The target is the GIY-YIG domain of UvrABC system protein C from Helicobacter hepaticus.

Target sequence: TQSGIYQFFDNEDTLLYVGKAKNLKNRIKSYLSIENKHIVPKNNLSPRIALMVSQITRIHTLLTNNEQDALILENSLIKSLKPKYNI

Starting antibody Fv, numbered sequentially along each chain: VH: QVQLVQSGAEVKKPGASVKVSCKASGYNFTDHRIHWVRQAPGQGLEWMGRINPGNGRTKYAPRLQDRVTMTRDTSTSTVYMELSSLRSEDTAVYYCARDEGKNQTPDYWGQGTTVTVSS VL: DVVMTQSPLSLPVTLGQPASISCKSSQSLEDLLGYYYLNWFQQRPGQSPRRLIYEADDRDSGVPDRFSGSGSGTDFTLKISRVEAEDVGVYYCMQRYGARHTFGQGTRLEIK

Backbone model:
């Protein structure tokens, strides 16, 4: 019910990744959990993605009205900001 | 035990520069960012910026970015804050503070360095 | 940058009575997972600041339980259930949602 985009940042404010989701909370939880108030990567991630997640210190989200708007915004942010882990 | 020990008080004239040092001990110097925060007499805290000692990257408060430079020397585990073109309103106590890492919050603070700018 | 506004700026309190300090931000400091990018600091007279509360409501090590934090979104509160003489000082909220941290103006707590 909360579609939009998410952005992962490290402790240098480097934009690590931009993604979109129909359900932002579920999508973010597929990468990580919060254990003892710390971000912990999920065990089923590739080594590259696990490394990315281990660097996250801030998560920003932006809700959109629908999935199409999220896709447009994601593409725009990837092109303009060139996040470190987006291909 | 984490310690941040700062250099001593400075008296400067308007137009001069000041360079305050902050020597870190008790932890892996390059694992934690160092923030600089100042406090004018009777005033609140003003965040000036931070430096990553591992790679030298900095982020400065917009109000100060034209006049502040932060550097580090990994061989002595010391960070430096230099403020140029000093004005009387730069009179303040200057603090360095260690970033807690993933929480990105200052957790250990230096003792403060008083800088007085007077004509 | 995120603007942090504290109220009151001066807070005289009778020993043993509660105190409450408000901090408002110009934008939400809460992420979707419920993490709050808001900290509270205490500065006793003549001393360096000390972290009291992180993540809006988690007390730092060694902070007495009479201190508590609460809030969500843009509105946060620091409470002291029973003010003691050692609590005299200035209290600051700070945001770390943005890359450039900002403090509130400070609230001076005094014993009247």
């Amino acid at each position: 019910t909360q579609s939009g985009i998410y952005q992962f940042f490290d402790n240098e404010d480097t934009l690590l990744y931009v993604g979109k989701a129909k359900n932002l909370k579920n999508r973010i939880k597929s990468y990580l959990s919060i254990e003892n108030k710390h971000i912990v990567p999920k065990n089923n991630l590739s080594p590259r993605i696990a490394l990315m997640v281990s660097q996250i210190t801030r998560i920003h989200t932006l809700l959109t009205n629908n999935e199409q708007d999220a896709l447009i915004l994601e593409n725009s942010l990837i092109k303009s900001l060139k996040p470190k882990y987006n291909i | 035990q984490v310690q941040l020990v700062q250099s001593g008080a400075e008296v400067k004239k308007p137009g001069a520069s000041v360079k305050v040092s902050c020597k870190a001990s008790g932890y892996n110097f390059t694992d934690h960012r160092i923030h600089w925060v100042r406090q004018a007499p009777g005033q609140g805290l003003e965040w000036m910026g931070r430096i990553n000692p591992g790679n030298g990257r900095t982020k400065y408060a917009p109000r100060l970015q034209d006049r502040v430079t932060m550097t580090r020397d990994t061989s002595t585990s010391t960070v430096y804050m230099e403020l140029s073109s000093l004005r009387s309103e730069d009179t303040a106590v200057y603090y360095c503070a260690r970033d807690e890492g993933k929480n990105q919050t200052p957790d250990y603070w230096g003792q403060g360095t008083t800088v007085t700018v007077s004509s | 940058d995120v603007v942090m506004t504290q109220s009151p700026l001066s807070l005289p309190v009778t020993l043993g009575q509660p105190a409450s300090i408000s901090c408002k931000s110009s934008q939400s400091l809460e992420d979707l997972l419920g993490y709050y990018y808001l900290n509270w600091f205490q500065q006793r007279p003549g001393q360096s600041p000390r972290r009291l509360i992180y993540e809006a409501d988690d007390r730092d090590s060694g902070v007495p339980d009479r201190f508590s934090g609460s809030g969500s979104g843009t509105d946060f509160t620091l409470k002291i259930s029973r003010v003691e003489a050692e609590d005299v000082g200035v209290y600051y909220c700070m945001q770390r949602y943005g890359a450039r941290h900002t403090f509130g103006q400070g609230t001076r707590l005094e014993i009247k």

All structures and binding outcomes here are computed predictions, untested by experiment.

How does light Y37L/E55R/Y97D affect binding? Light Y37 rests against target R58 and hydrogen-bonds to the target I59 backbone, while light E55 grazes target K37. Light Y97 makes backbone hydrogen bonds with target R58 and H60, packing against the latter.

Result: Predicted binding is impaired, so the starting design remains the current lead. No reliable pose emerges. Losing the aromatic rings may matter, but the changes cannot be judged separately.

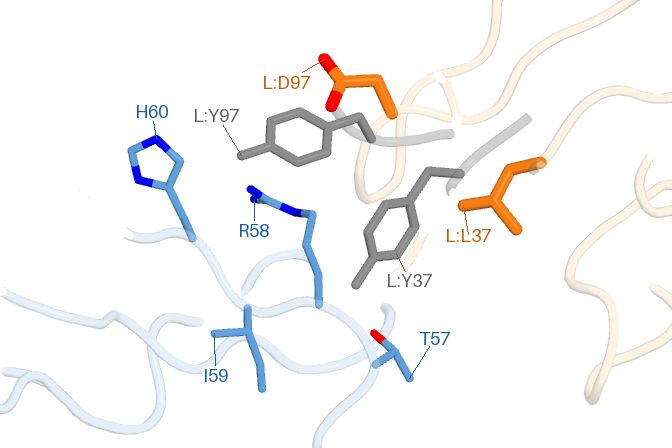
Light Y97D and Y37L beside target T57 through H60, with old side chains gray, new ones orange and target residues blue. These views use one predicted model apiece and draw its polar contacts as dashes; the text goes by what most predictions agree on, which may be fewer bonds.

Does light Y35W bind more tightly than the current lead? The tyrosine only brushes target K37.

Result: No, modelled binding is essentially unchanged. Tryptophan reaches target I34, I39 and T57, but heavy K102 loses its packing against target T57, perhaps cancelling the gain.

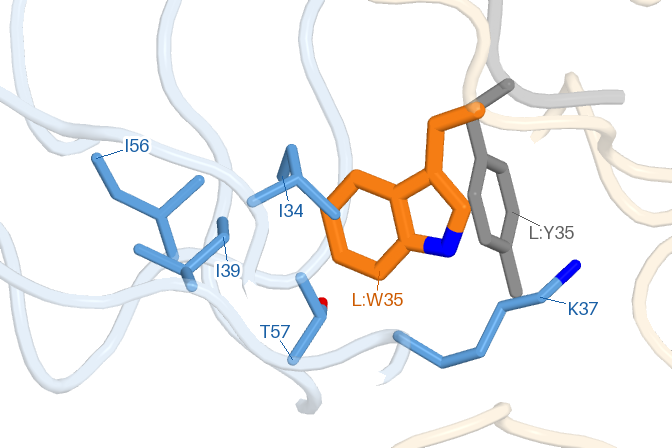
Light Y35W near target I34, K37, I39 and T57.

What verdict would you give heavy R57N with light D58S/Y97W? Heavy R57 skims target E12 and T14, light D58 forms a salt bridge with target K37, and light Y97 holds target R58 and H60.

Result: Favourable; predicted binding goes up, and this variant becomes the current lead. Light W97 keeps the tyrosine's contacts, while heavy N57 and light S58 only graze the target. The salt bridge goes, as does heavy K102's bond to the target S54 backbone, so the contacts leave the gain unexplained.

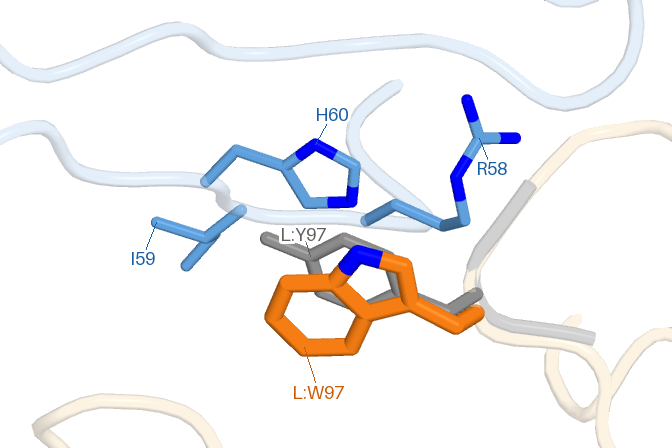
Light Y97W alongside target R58, I59 and H60.

Is binding impaired by light Y36N? This tyrosine has no lasting contact with the target.

Result: No, predicted binding is preserved, and the current lead stays. Asparagine makes no stable contact either, which probably explains the tolerance.

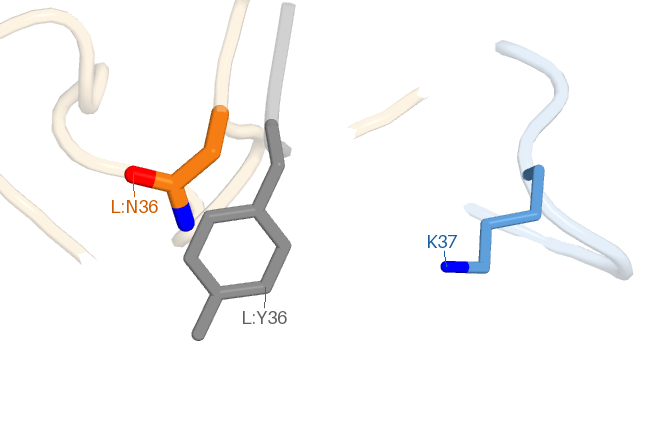
Light Y36N with target K37.

What happens to binding with heavy Q104H and light Y37E/R96T? Heavy Q104 hydrogen-bonds to target T57 and the target N11 backbone. Light Y37 engages target R58 and I59, and light R96 brushes target T57 and R58.

Result: Computed binding is severely impaired, with no dependable pose. Disrupted backbone hydrogen bonds are a plausible cause, though no single change can be blamed.

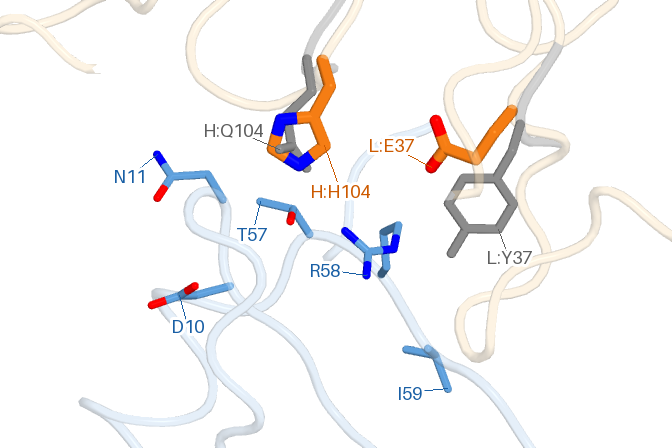
Heavy Q104H and light Y37E laid onto the earlier pose, near target N11, T57, R58 and I59.

Does heavy R33L with light L32I/G98A tighten binding? Heavy R33 lies against target N11 and bonds to its backbone, light L32 meets target L24, and light G98 skims target R58.

Result: Yes, predicted binding is tighter, and these changes are carried forward. Light I32 contacts target L24, K25 and T61, while heavy L33 loses the hydrogen bond and light A98 makes no steady contact. Heavy K59 takes over heavy R50's salt bridge to target D13. Isoleucine's branching may fit its patch better, but its contribution is not isolated.

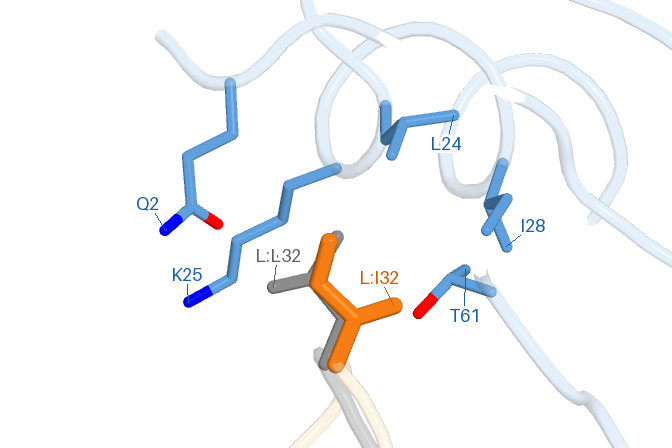
Light L32I among target L24, K25, I28 and T61.

How would you judge light H101K? The histidine makes no persistent target contact.

Result: Favourable; modelled binding rises, making this the current lead. The lysine sits near target R58, a like charge that should repel it. The benefit may be indirect: heavy R50 regains the target D13 salt bridge from heavy K59, heavy N55 bonds to target E12, and heavy K102 recovers the target S54 backbone.

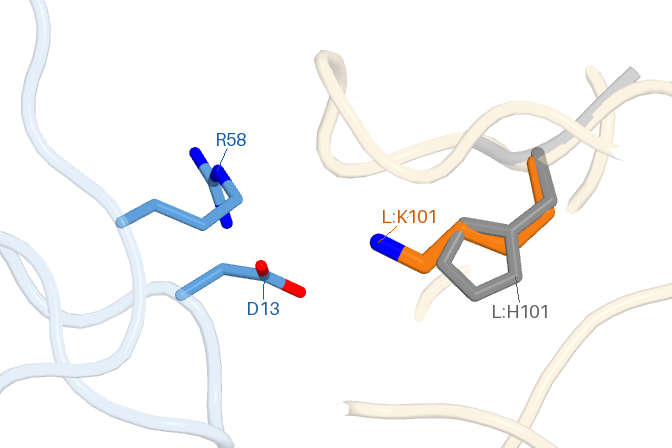
Light H101K with target D13 and R58.

Does binding suffer with heavy N52M/N57Q and light Y37F? Both asparagines hydrogen-bond to target E12, and the tyrosine contacts target R58 and the target I59 backbone.

Result: Yes, predicted binding suffers greatly, and the pose is uncertain. Phenylalanine lacks tyrosine's hydroxyl and methionine lacks asparagine's amide, so lost hydrogen bonds on either chain could be responsible.

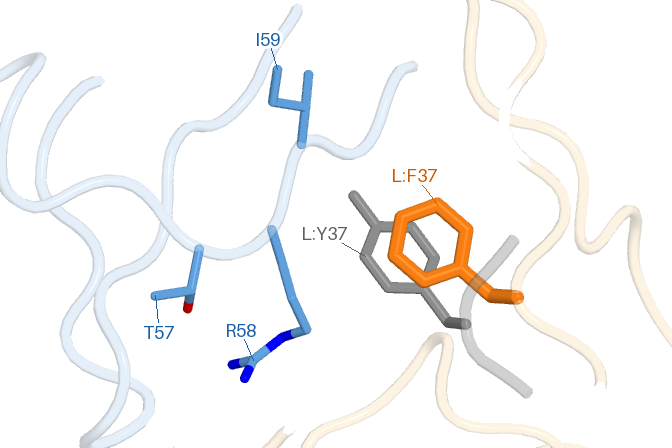
Light Y37F beside target T57, R58 and I59.

What outcome do you expect from heavy L33N/K102L with light I32D? Heavy L33 grazes target N11 and E12, heavy K102 bonds to the target S54 backbone, and light I32 nestles against target L24, K25 and T61.

Result: Modelled binding is sharply impaired, and no trustworthy pose is found. Placing a charge against target L24 may be costly, although the heavy changes could also contribute.

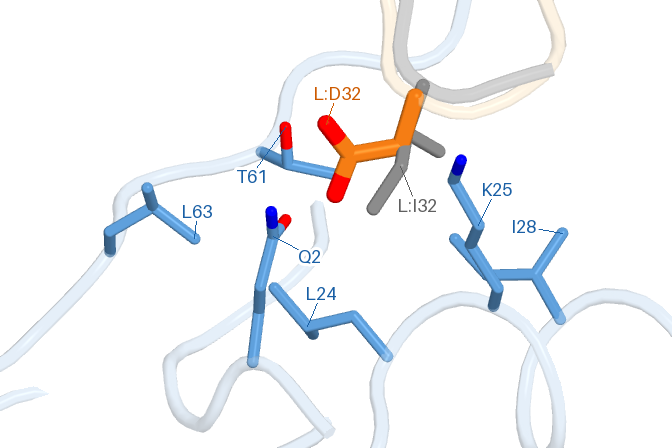
Light I32D among target L24, K25, I28 and T61.

Does heavy K102A bind more tightly than the current lead? The lysine hydrogen-bonds to the target S54 backbone.

Result: No; predicted binding is weaker. Alanine merely brushes target H38 and T57. Lysine's reach or charge probably matters beyond that particular bond, which other variants lose without an overall penalty.

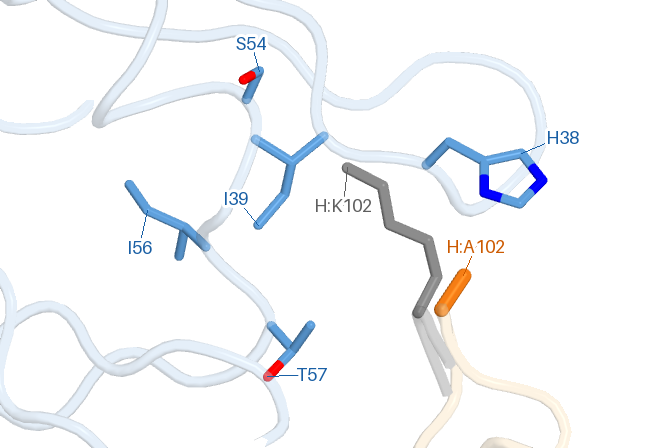
Heavy K102A near target H38, S54 and T57.

What is your verdict on heavy Q104L? The glutamine lies against target N11 and R58, hydrogen-bonding to the former's backbone and to target D13.

Result: Unfavourable; computed binding goes down. Leucine retains only the packing against target N11, and heavy K102 loses its bond to target S54. This polar site appears to need hydrogen bonding that a hydrocarbon side chain cannot supply.

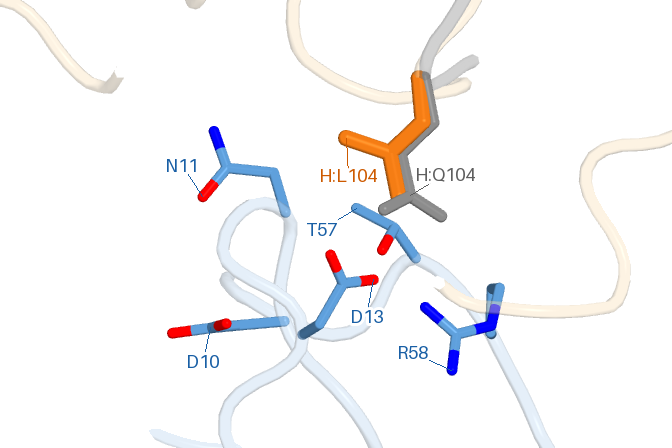
Heavy Q104L near target N11, D13, T57 and R58.

Is binding weakened by light D57N/A98L/K101Y? Light D57 forms a salt bridge with target K37, light A98 grazes target R58, and light K101 sits near that same arginine.

Result: No, predicted binding holds, and the current lead is kept. Light N57 hydrogen-bonds to target K37, light L98 skims target H60, and light Y101 has no steady partner. A neutral hydrogen bond may suffice at target K37, though heavy-chain contacts also rearrange and opposing effects could be hidden.

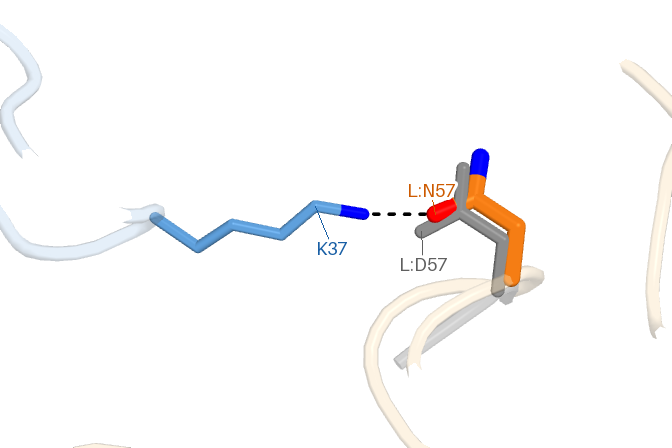
Light D57N beside target K37.

How would you characterise binding after heavy G54N? The glycine has no consistent target contact.

Result: Modelled binding is about the same, and the change is not kept. Asparagine also finds no partner, suggesting that this position contributes little directly.

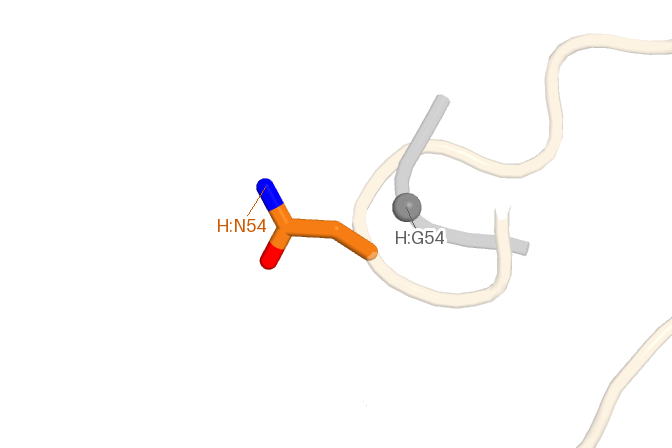
Heavy G54N, with no target residue close enough to draw.

Is binding tighter with heavy N55L and light D31G/A98G? Heavy N55 hydrogen-bonds to target E12, while light D31 and A98 brush target I59 and R58, respectively.

Result: No; binding is predicted to weaken. Heavy L55 and light G31 make no stable contact, and light G98 grazes target D13 and R58. Heavy R50 shifts its salt bridge from target D13 to E12 and loses its backbone bond there. Disturbing this polar network may explain the decline, as might added flexibility from the glycines.

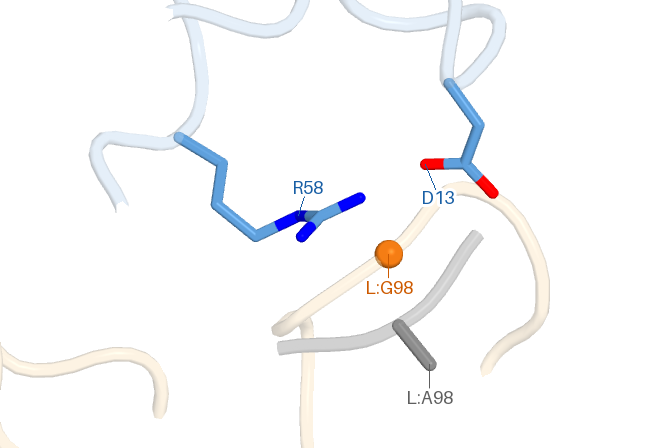
Light A98G near target D13 and R58, with the old binder laid onto the new pose.

How would you rate heavy R50Y with light Y35E/W97V? Heavy R50 bonds to the target E12 backbone and pairs with target D13. Light Y35 contacts target I34 and K37, and light W97 holds target R58 and H60.

Result: Neutral; predicted binding is flat, so the current lead stands. Heavy Y50 hydrogen-bonds to the same partners, light E35 keeps only target I34, and light V97 keeps only the backbone bond with target R58. Light K101 exchanges its like-charge neighbour for a salt bridge with target D13, possibly offsetting the losses.

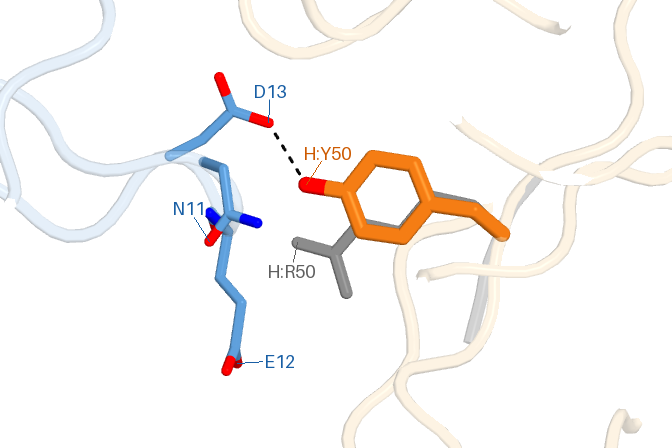
Heavy R50Y beside target N11, E12 and D13.

The best design overall carries heavy R33L/R57N and light L32I/D58S/Y97W/G98A/H101K. It is predicted to bind far better than the start, with moderate confidence in its interface.

Final sequence: VH: QVQLVQSGAEVKKPGASVKVSCKASGYNFTDHLIHWVRQAPGQGLEWMGRINPGNGNTKYAPRLQDRVTMTRDTSTSTVYMELSSLRSEDTAVYYCARDEGKNQTPDYWGQGTTVTVSS VL: DVVMTQSPLSLPVTLGQPASISCKSSQSLEDILGYYYLNWFQQRPGQSPRRLIYEADSRDSGVPDRFSGSGSGTDFTLKISRVEAEDVGVYYCMQRWAARKTFGQGTRLEIK

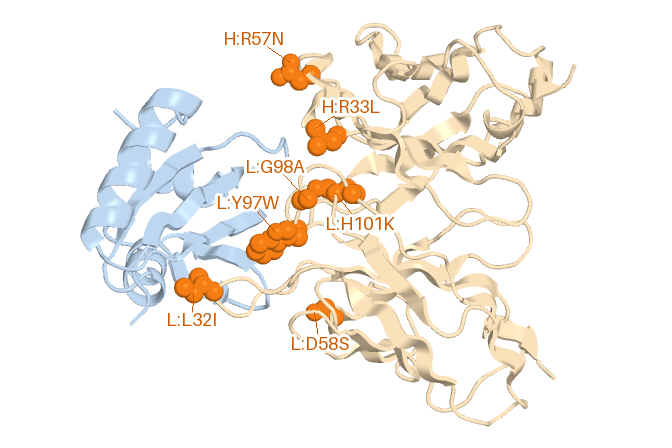
The final complex, with the target pale blue, the binder pale orange and side chains that differ from the start as orange spheres.

So what does this target want? Around its N11, E12 and D13 loop, the predictions favour hydrogen-bonding side chains: most clearly glutamine at heavy 104, supported by heavy N52, N55 and N57 and arginine or tyrosine at heavy 50. Single changes also favour lysine over alanine at heavy 102, and over histidine at light 101.

Along the target strand from T57 to T61 and the nearby helix, the predictions favour designs with tyrosine at light 37, a branched hydrophobic residue at light 32 and backbone hydrogen bonding at light 97, though this evidence comes from combined changes. Light L33, never varied, adds hydrophobic packing, and target K37 appears to accept an acidic or neutral polar partner at light 57.

The predictions argue against trimming heavy K102 to alanine or making heavy Q104 hydrophobic and, less directly, against replacing light Y37, putting an acid at light 32, or swapping the asparagines around target E12 for nonpolar residues.